Biochemist: The target is a DUF35 domain-containing protein from Burkholderiaceae: MDLDITQCTQCGLGLFPARYFCPRCGSNNWTRRAVESGTVMESTVVRHRAGERDAPPLYLATVRMNEGPMVVARLNAPVTDGAAVRLQVDANHCVVADAL

The starting design is an 80-residue minibinder: SKSEALAVIDRFIEEQKGNPDLRTGSLLMRKMLASYPDDFSLDDLEEFLTNFRMMVQMIGGAENMEAAERFMARMRALFN

Predicted complex (target, then binder):
């Protein structure tokens, strides 16, 4: 599922999630824009807890969307900081990132 | 009040020292919070908290979400 942001048509500010009024310029004129990619800013790994030996590790990252805001995303595989990633939304409405 | 927000997340991280999953995720989110400009607005806070909630959803667990809800309420209280 595509990741969409809202973008103010007056000042160009991209937001996720959507707002009624642009916090920068006060306009209520928005367009929706699909964001396909971004850059990993920071990443970490959440290991299984004691007693959850078989749980796979969870890779998390903060990602700067191209021409958009920061978002937290799940990585399908570990990546280096600064890596380009493809962004999409899963069935649970969580952001997923894959290395390009 | 970015510095107040950082103090709140730092207390939360200390509270989670027995919970390595939530602590690890919260440390990542602290770095995101620190990257905001010093004139940290209510809109910046709501963007941050939306991402914080998503992080906790990805980790999972009802107790983790309950702790996160209490943390987010403390953060929102900074703008009352």

Structural biologist: Every structure and binding outcome here is a computer prediction, not a measurement.

Biochemist: The first mutant changes the binder's aspartate 43 to lysine and threonine 50 to isoleucine. What happens?

Structural biologist: Both sit in helix 3. Asp43 forms a salt bridge with target Arg19 and touches Pro23, while Thr50 rests on target Pro17. Predicted affinity is essentially unchanged. The new residues keep the proline contacts, and binder Glu46 takes over the bridge, which may compensate. The starting design remains our reference.

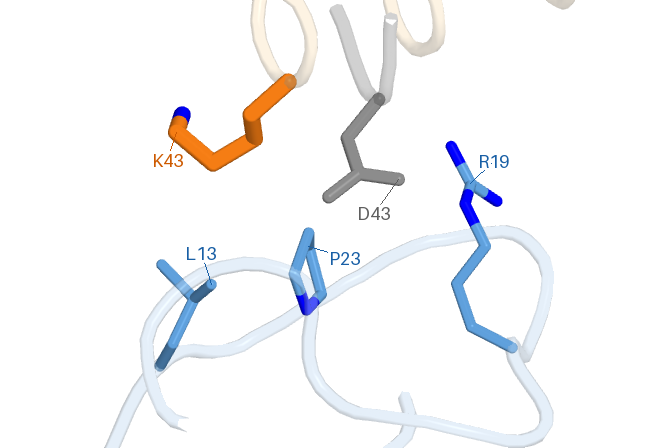
Binder aspartate 43 to lysine, with the old side chain gray, the new one orange, and target Leu13, Arg19 and Pro23 blue. The close-ups each come from a single predicted structure, whose polar contacts are dashed; the discussion ignores those that don't recur across predictions.

Biochemist: What about threonine 24 to glutamate with proline 37 to serine?

Structural biologist: Thr24, in helix 2, lies against target Thr44 and Val46; Pro37 is in a loop with no stable target contact. Predicted affinity holds about level, so neither edit is kept. Glu24 retains both contacts and hydrogen-bonds to Thr44, perhaps gaining little over bonding to water.

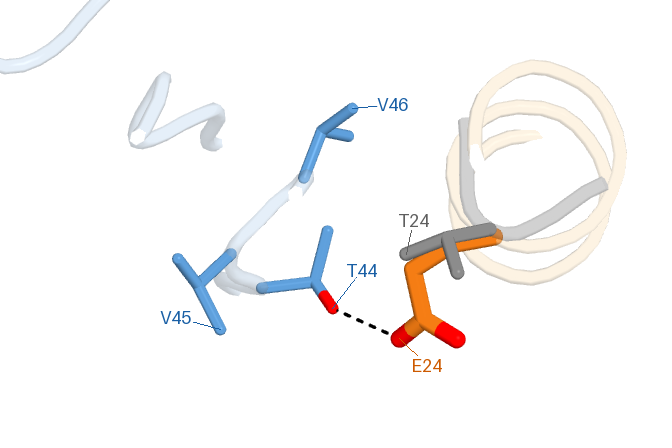
Binder threonine 24 to glutamate, beside target Thr44, Val45 and Val46.

Biochemist: And glutamate 47 to phenylalanine, methionine 55 to valine and methionine 58 to threonine, all in helix 3?

Structural biologist: Glu47 grazes target Phe16, Pro69 and Met70, and Met55 touches target Val72. Met58 reaches across the target's Leu60, Val72, Ala73, Arg74 and Cys94. Predicted affinity falls. Phe47 meets target Phe16 and Val71, and Val55 keeps Val72, but Thr58 reaches only target Leu58 and Arg74. Losing methionine's long, flexible cover there is a plausible cause, though no edit is isolated.

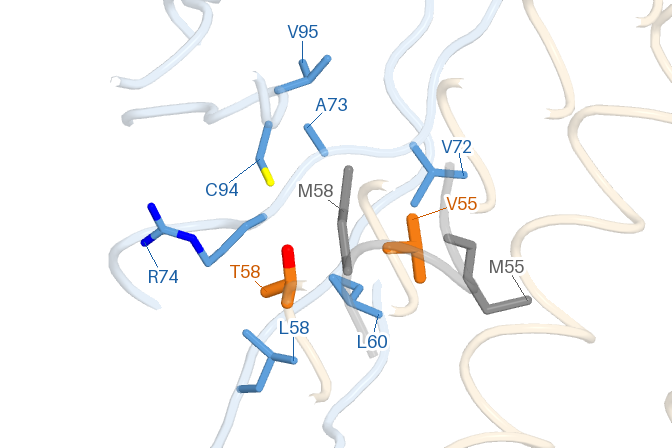
Binder methionine 58 to threonine and methionine 55 to valine, near target Leu58, Leu60, Val72 and Arg74.

Biochemist: How do asparagine 19 to aspartate and leucine 28 to lysine fare?

Structural biologist: The binder's loop residue Asn19 has no lasting partner. Leu28, in helix 2, covers a strand surface formed by target Glu42, Ser43, Thr44, Leu60, Ala61 and Thr62. Predicted affinity is much lower. Lys28 makes a salt bridge to Glu42 and touches Thr44 but leaves the rest, suggesting that a charge pair cannot replace broad nonpolar packing.

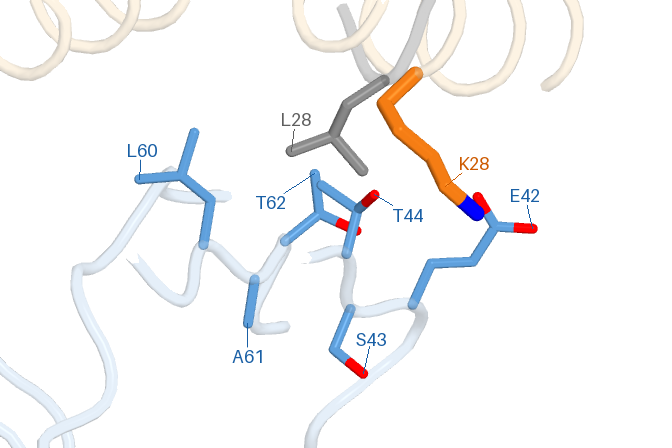
Binder leucine 28 to lysine, with target Glu42, Thr44, Leu60 and Thr62.

Biochemist: Next come serine 3 to aspartate, threonine 24 to glutamate and arginine 53 to glutamine.

Structural biologist: Of these, only Thr24 engages the target, at Thr44 and Val46. There is no real change in predicted affinity. Glu24 trades that packing for a hydrogen bond to Thr44, and binder Asp21 bonds to the backbone of target Arg47, apparently without net benefit.

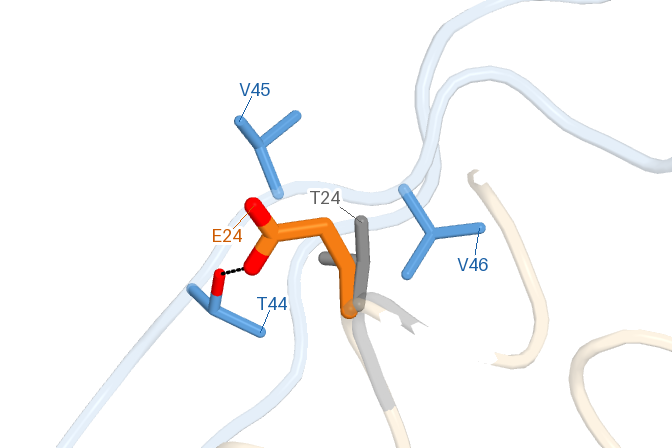
Binder threonine 24 to glutamate, facing target Thr44, Val45 and Val46.

Biochemist: What of asparagine 19 to leucine, leucine 28 to serine and glutamate 47 to aspartate?

Structural biologist: In the reference, Asn19 is off the interface, Leu28 spans the target's strands, and Glu47 brushes the area around target Met70. Predicted affinity is lower. Leu19 finds no partner, Asp47 stays marginal, and Ser28 hardly reaches target Thr44 and Thr62. Serine is probably too small and polar for that patch.

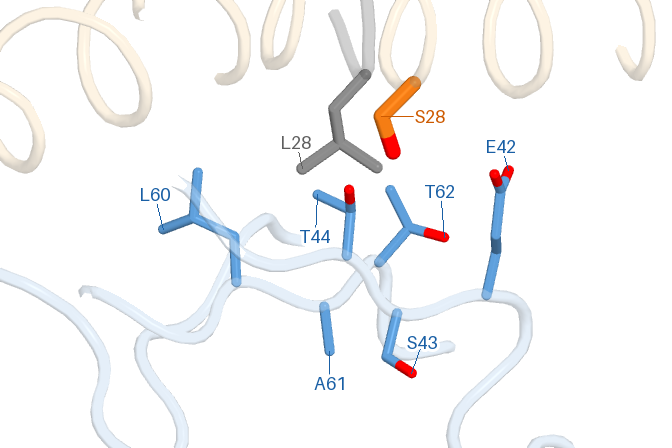
Binder leucine 28 to serine, opposite target Thr44, Leu60 and Thr62.

Biochemist: And leucine 42 to glutamate with asparagine 64 to glutamine?

Structural biologist: Neither Leu42 in helix 3 nor Asn64 in helix 4 holds on to the target. Predicted affinity rises, and this mutant becomes the reference. Binder Glu42 has no stable partner and Gln64 only skims target Ala50, so the contacts don't explain the gain.

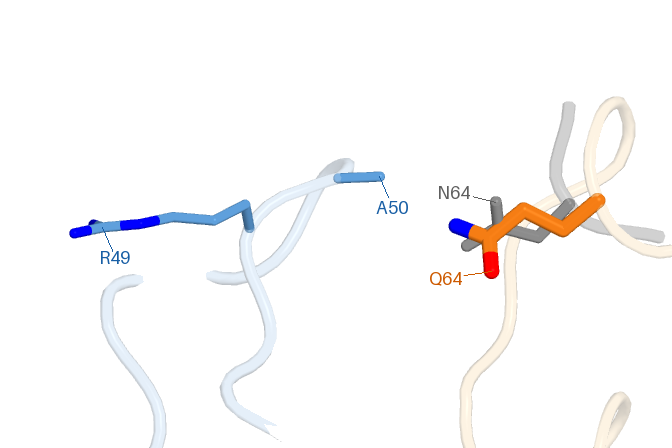
Binder asparagine 64 to glutamine, near target Arg49 and Ala50.

Biochemist: From there, what do leucine 28 to isoleucine, glutamate 47 to threonine and isoleucine 59 to methionine do?

Structural biologist: Leu28 occupies its usual patch and Ile59 touches target Val46. In this reference, Glu47 lies against target Met70 and hydrogen-bonds to its backbone. Predicted affinity falls. Ile28 misses target Leu60, Thr47 bonds to target Arg19 instead of Met70, and Met59 makes only glancing contact. Any of these losses could contribute.

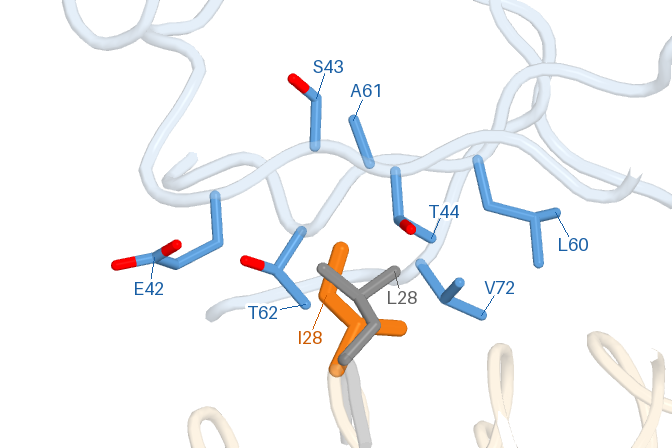
Binder leucine 28 to isoleucine, with target Thr44, Leu60, Thr62 and Val72.

Biochemist: How about aspartate 43 to alanine and methionine 54 to tryptophan?

Structural biologist: Asp43 pairs with target Arg19 beside Pro23, and Met54, further along helix 3, touches target Phe16, Val72 and Val95. Predicted affinity is higher, so both edits enter the reference. Ala43 sits against Arg19 and Pro23, while Trp54 covers target Phe16, Val71 and Val95. Binder Tyr36 also reaches target Met70, and binder Glu47 gains target Phe16 and Pro69. Better nonpolar packing may be responsible, but neither edit can claim it alone.

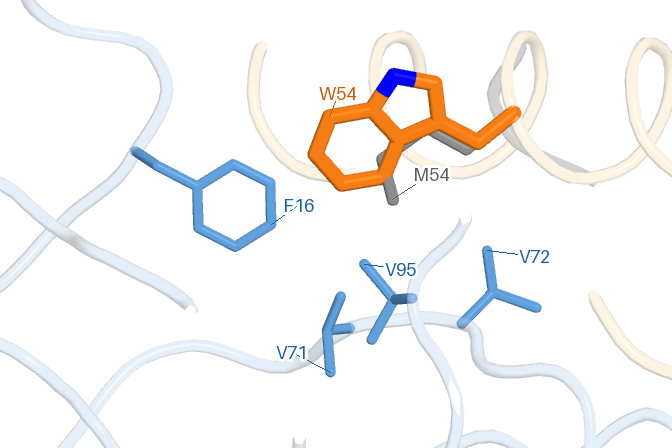
Binder methionine 54 to tryptophan, among target Phe16, Val71, Val72 and Val95.

Biochemist: Then alanine 43 to tryptophan, isoleucine 59 to threonine and glycine 60 to isoleucine?

Structural biologist: Ala43 touches target Arg19 and Pro23, Ile59 touches target Val46, and Gly60 lies in a loop off the interface. Predicted affinity falls sharply. Trp43 adds target Leu15, but Thr59 scarcely makes contact, and binder Tyr36 and Glu47 lose interactions with target Met70. The bulky tryptophan may shift the binder, or the loop may need glycine's backbone freedom.

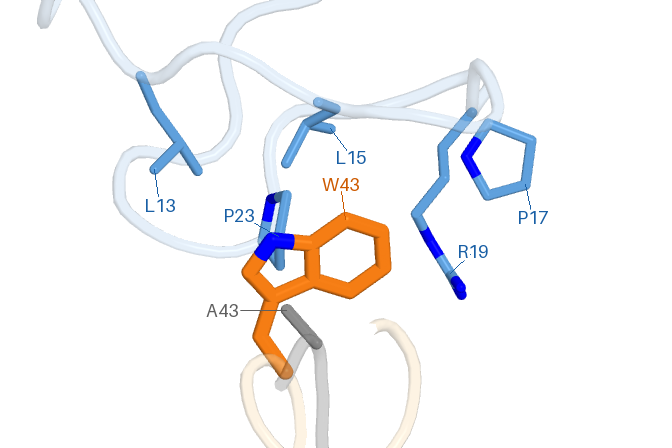
Binder alanine 43 to tryptophan, beside target Leu15, Arg19 and Pro23.

Biochemist: What happens with leucine 28 to glutamine and isoleucine 59 to threonine?

Structural biologist: Leu28 bridges the target strands carrying Thr44 and Thr62, and Ile59 meets target Val46. This mutant has lower predicted affinity. Thr59 keeps Val46, while Gln28 hydrogen-bonds to Thr62 and the Thr44 backbone but loses target Glu42, Ser43 and Ala61. Polar bonds again seem a poor exchange for coverage.

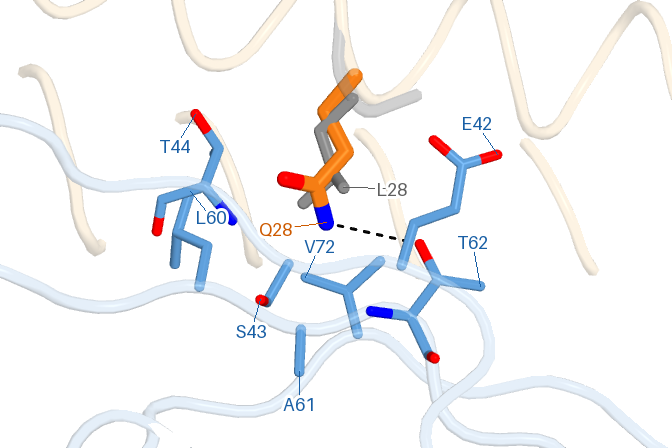
Binder leucine 28 to glutamine, facing target Thr44, Leu60 and Thr62.

Biochemist: And tyrosine 36 to histidine with glutamate 47 to arginine?

Structural biologist: Tyr36 leans on target Met70 from a loop. Glu47 bonds to that methionine's backbone and touches target Phe16 and Pro69. Predicted affinity is far lower. His36 loses contact, the binder's Arg47 turns to target Leu15, and binder Asn51 loses its own bond to the Met70 backbone. Disruption around Met70 is the likely cost.

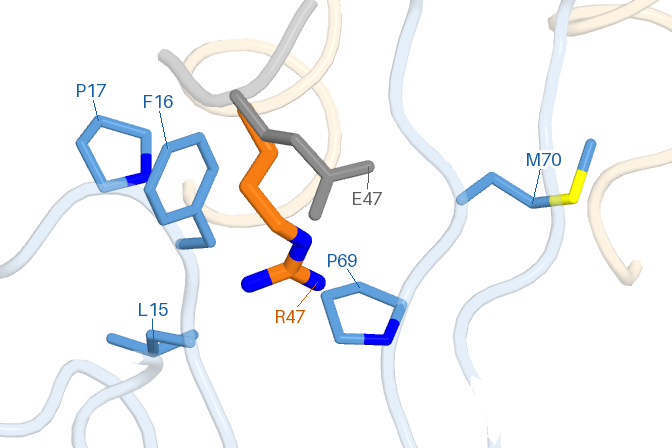
Binder glutamate 47 to arginine, near target Leu15, Phe16, Pro69 and Met70.

Biochemist: What about tyrosine 36 to phenylalanine, glutamate 46 to asparagine and glutamate 47 to proline?

Structural biologist: Tyr36 and Glu47 both engage target Met70, and Glu46 rests on target Pro17. Predicted affinity falls steeply. The binder cannot be placed reliably, so the new contacts are unknown. Proline lacks the backbone hydrogen used in helical bonding and may distort helix 3.

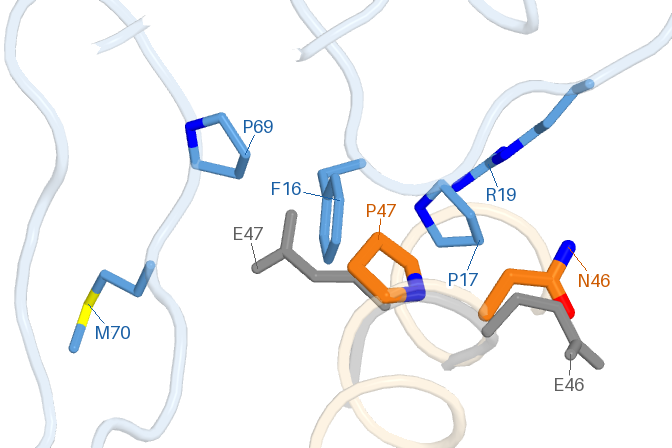
Binder glutamate 47 to proline and glutamate 46 to asparagine, with target Phe16, Pro17, Arg19 and Met70.

Biochemist: Next are glutamate 46 to aspartate, asparagine 51 to glutamine and glutamine 64 to phenylalanine.

Structural biologist: Glu46 touches target Pro17, and Gln64 has no firm partner. Asn51, in helix 3, hydrogen-bonds to the backbone of target Met70 and Val72 while contacting Phe16 and Val71. Predicted affinity is much lower. Asp46 pairs with target Arg19, and Phe64 stays unengaged. Gln51 keeps the Val72 bond but swaps Met70 for Phe16, and binder Glu47 loses its Met70 bond too. Glutamine's extra carbon probably spoils the fit to this strand.

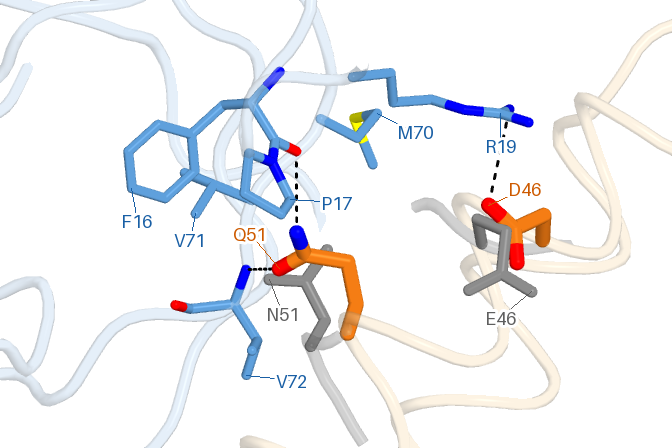
Binder asparagine 51 to glutamine and glutamate 46 to aspartate, near target Phe16, Arg19, Met70 and Val72.

Biochemist: How do threonine 24 to serine, glutamate 42 to threonine and glutamine 64 to methionine fare?

Structural biologist: Thr24 contacts target Thr44 and Val46, binder Glu42 grazes target Arg19, and Gln64 is free. Predicted affinity falls. Ser24 makes only faint contact, the other two make none that lasts, and interactions with target Met70 loosen. Threonine's methyl group may matter at position 24, though the other edits also replace residues from an earlier gain.

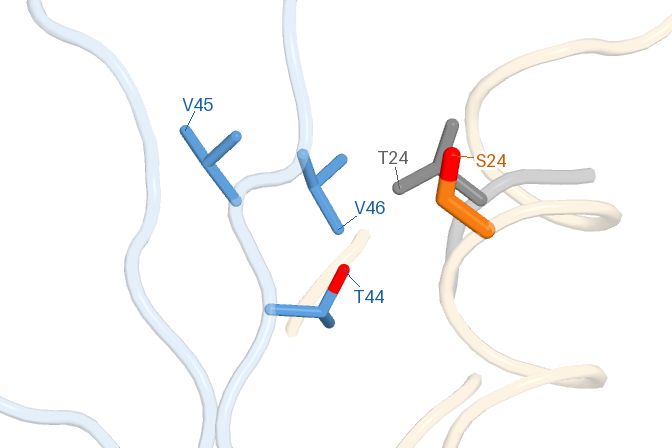
Binder threonine 24 to serine, beside target Thr44, Val45 and Val46.

Biochemist: And leucine 28 to phenylalanine, glutamate 46 to aspartate and tryptophan 54 to methionine?

Structural biologist: Leu28 covers the strand patch, Glu46 touches target Pro17, and Trp54 meets target Phe16, Val71 and Val95. Predicted affinity rises, making this the reference. Phe28 keeps leucine's contacts and extends to target Val72. Asp46 holds Pro17 and adds a salt bridge to target Arg19, while Met54 retains Phe16 and Val95. The broad ring and the charge pair could both help.

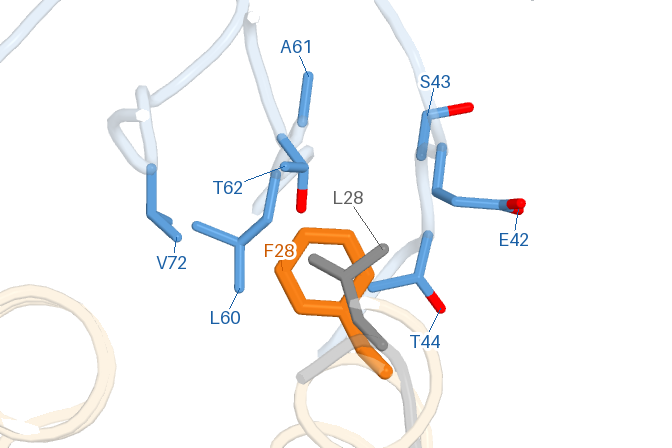
Binder leucine 28 to phenylalanine, with target Thr44, Leu60, Thr62 and Val72.

Biochemist: What follows from phenylalanine 28 to leucine, methionine 32 to phenylalanine and glutamine 64 to serine?

Structural biologist: Phe28 spans the strands as far as target Val72, Met32 in helix 2 touches target Thr62 and Met70, and Gln64 is unengaged. Predicted affinity is far lower. Leu28 gives up Val72, Phe32 keeps methionine's partners, and Ser64 has none. Binder Tyr36 and Glu47 lose interactions with Met70, so a rigid ring at position 32 may disturb its neighbours.

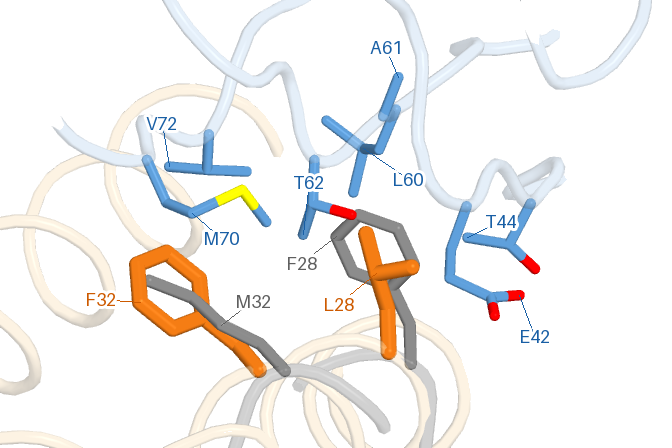
Binder phenylalanine 28 to leucine and methionine 32 to phenylalanine, near target Thr62, Met70 and Val72.

Biochemist: And tyrosine 36 to valine with asparagine 51 to valine?

Structural biologist: Tyr36 touches target Met70, and Asn51 bonds to the backbone of target Met70 and Val72. Predicted affinity falls a long way. Val36 loses contact. Val51 still touches both residues, but its side chain cannot hydrogen-bond, and helix 2 loses some packing. The missing bonds probably matter, although the two edits cannot be separated.

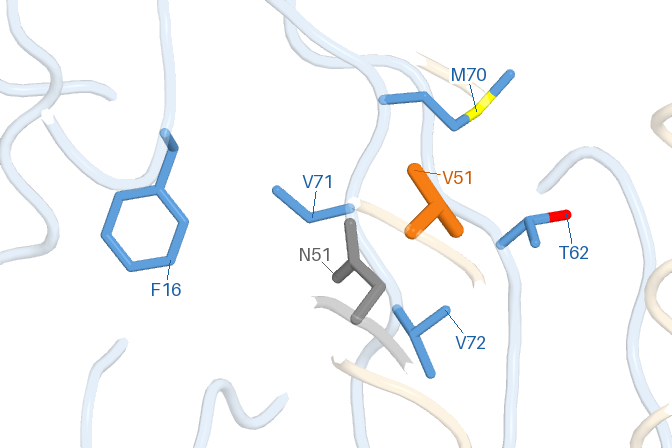
Binder asparagine 51 to valine, facing target Met70, Val71 and Val72.

Biochemist: Which design comes out best overall?

Structural biologist: The current reference, with a confidently modelled interface and much higher predicted affinity than the start. It carries leucine 28 to phenylalanine, leucine 42 to glutamate, aspartate 43 to alanine, glutamate 46 to aspartate and asparagine 64 to glutamine.

Its sequence is: SKSEALAVIDRFIEEQKGNPDLRTGSLFMRKMLASYPDDFSEADLDEFLTNFRMMVQMIGGAEQMEAAERFMARMRALFN

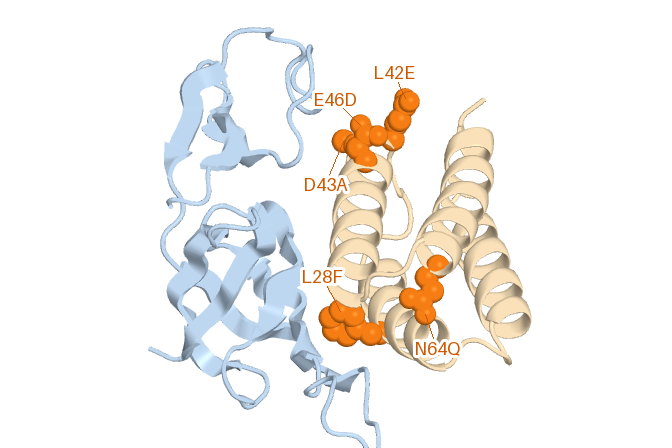
The final complex, with the target pale blue, the binder pale orange and side chains that differ from the start as orange spheres.

Biochemist: So what does this target want from a binder?

Structural biologist: Since the edits come in groups, preferences at single positions are inferences. The predictions favor helices 2 and 3 laid against the target's strands. On helix 2, they favor a broad nonpolar side chain at position 28, with flexible Met32 nearby. On helix 3, Asn51 has the reach to bond to the backbone of target Met70 and Val72, supported around Met70 by binder Glu47 and the loop's Tyr36.

Binder Met54, Met58 and Ile59 supply further nonpolar cover, with tryptophan also accommodated at 54. Near target Arg19, the best design pairs a small Ala43 with an acidic Asp46.

The predictions disfavor mutants with small, polar or charged residues at binder position 28, a short side chain at 58, large rings at 32 or 43, or replacements for Tyr36, Glu47 and Asn51. They favor adding polar contacts only where the existing packing and backbone hydrogen bonds largely survive.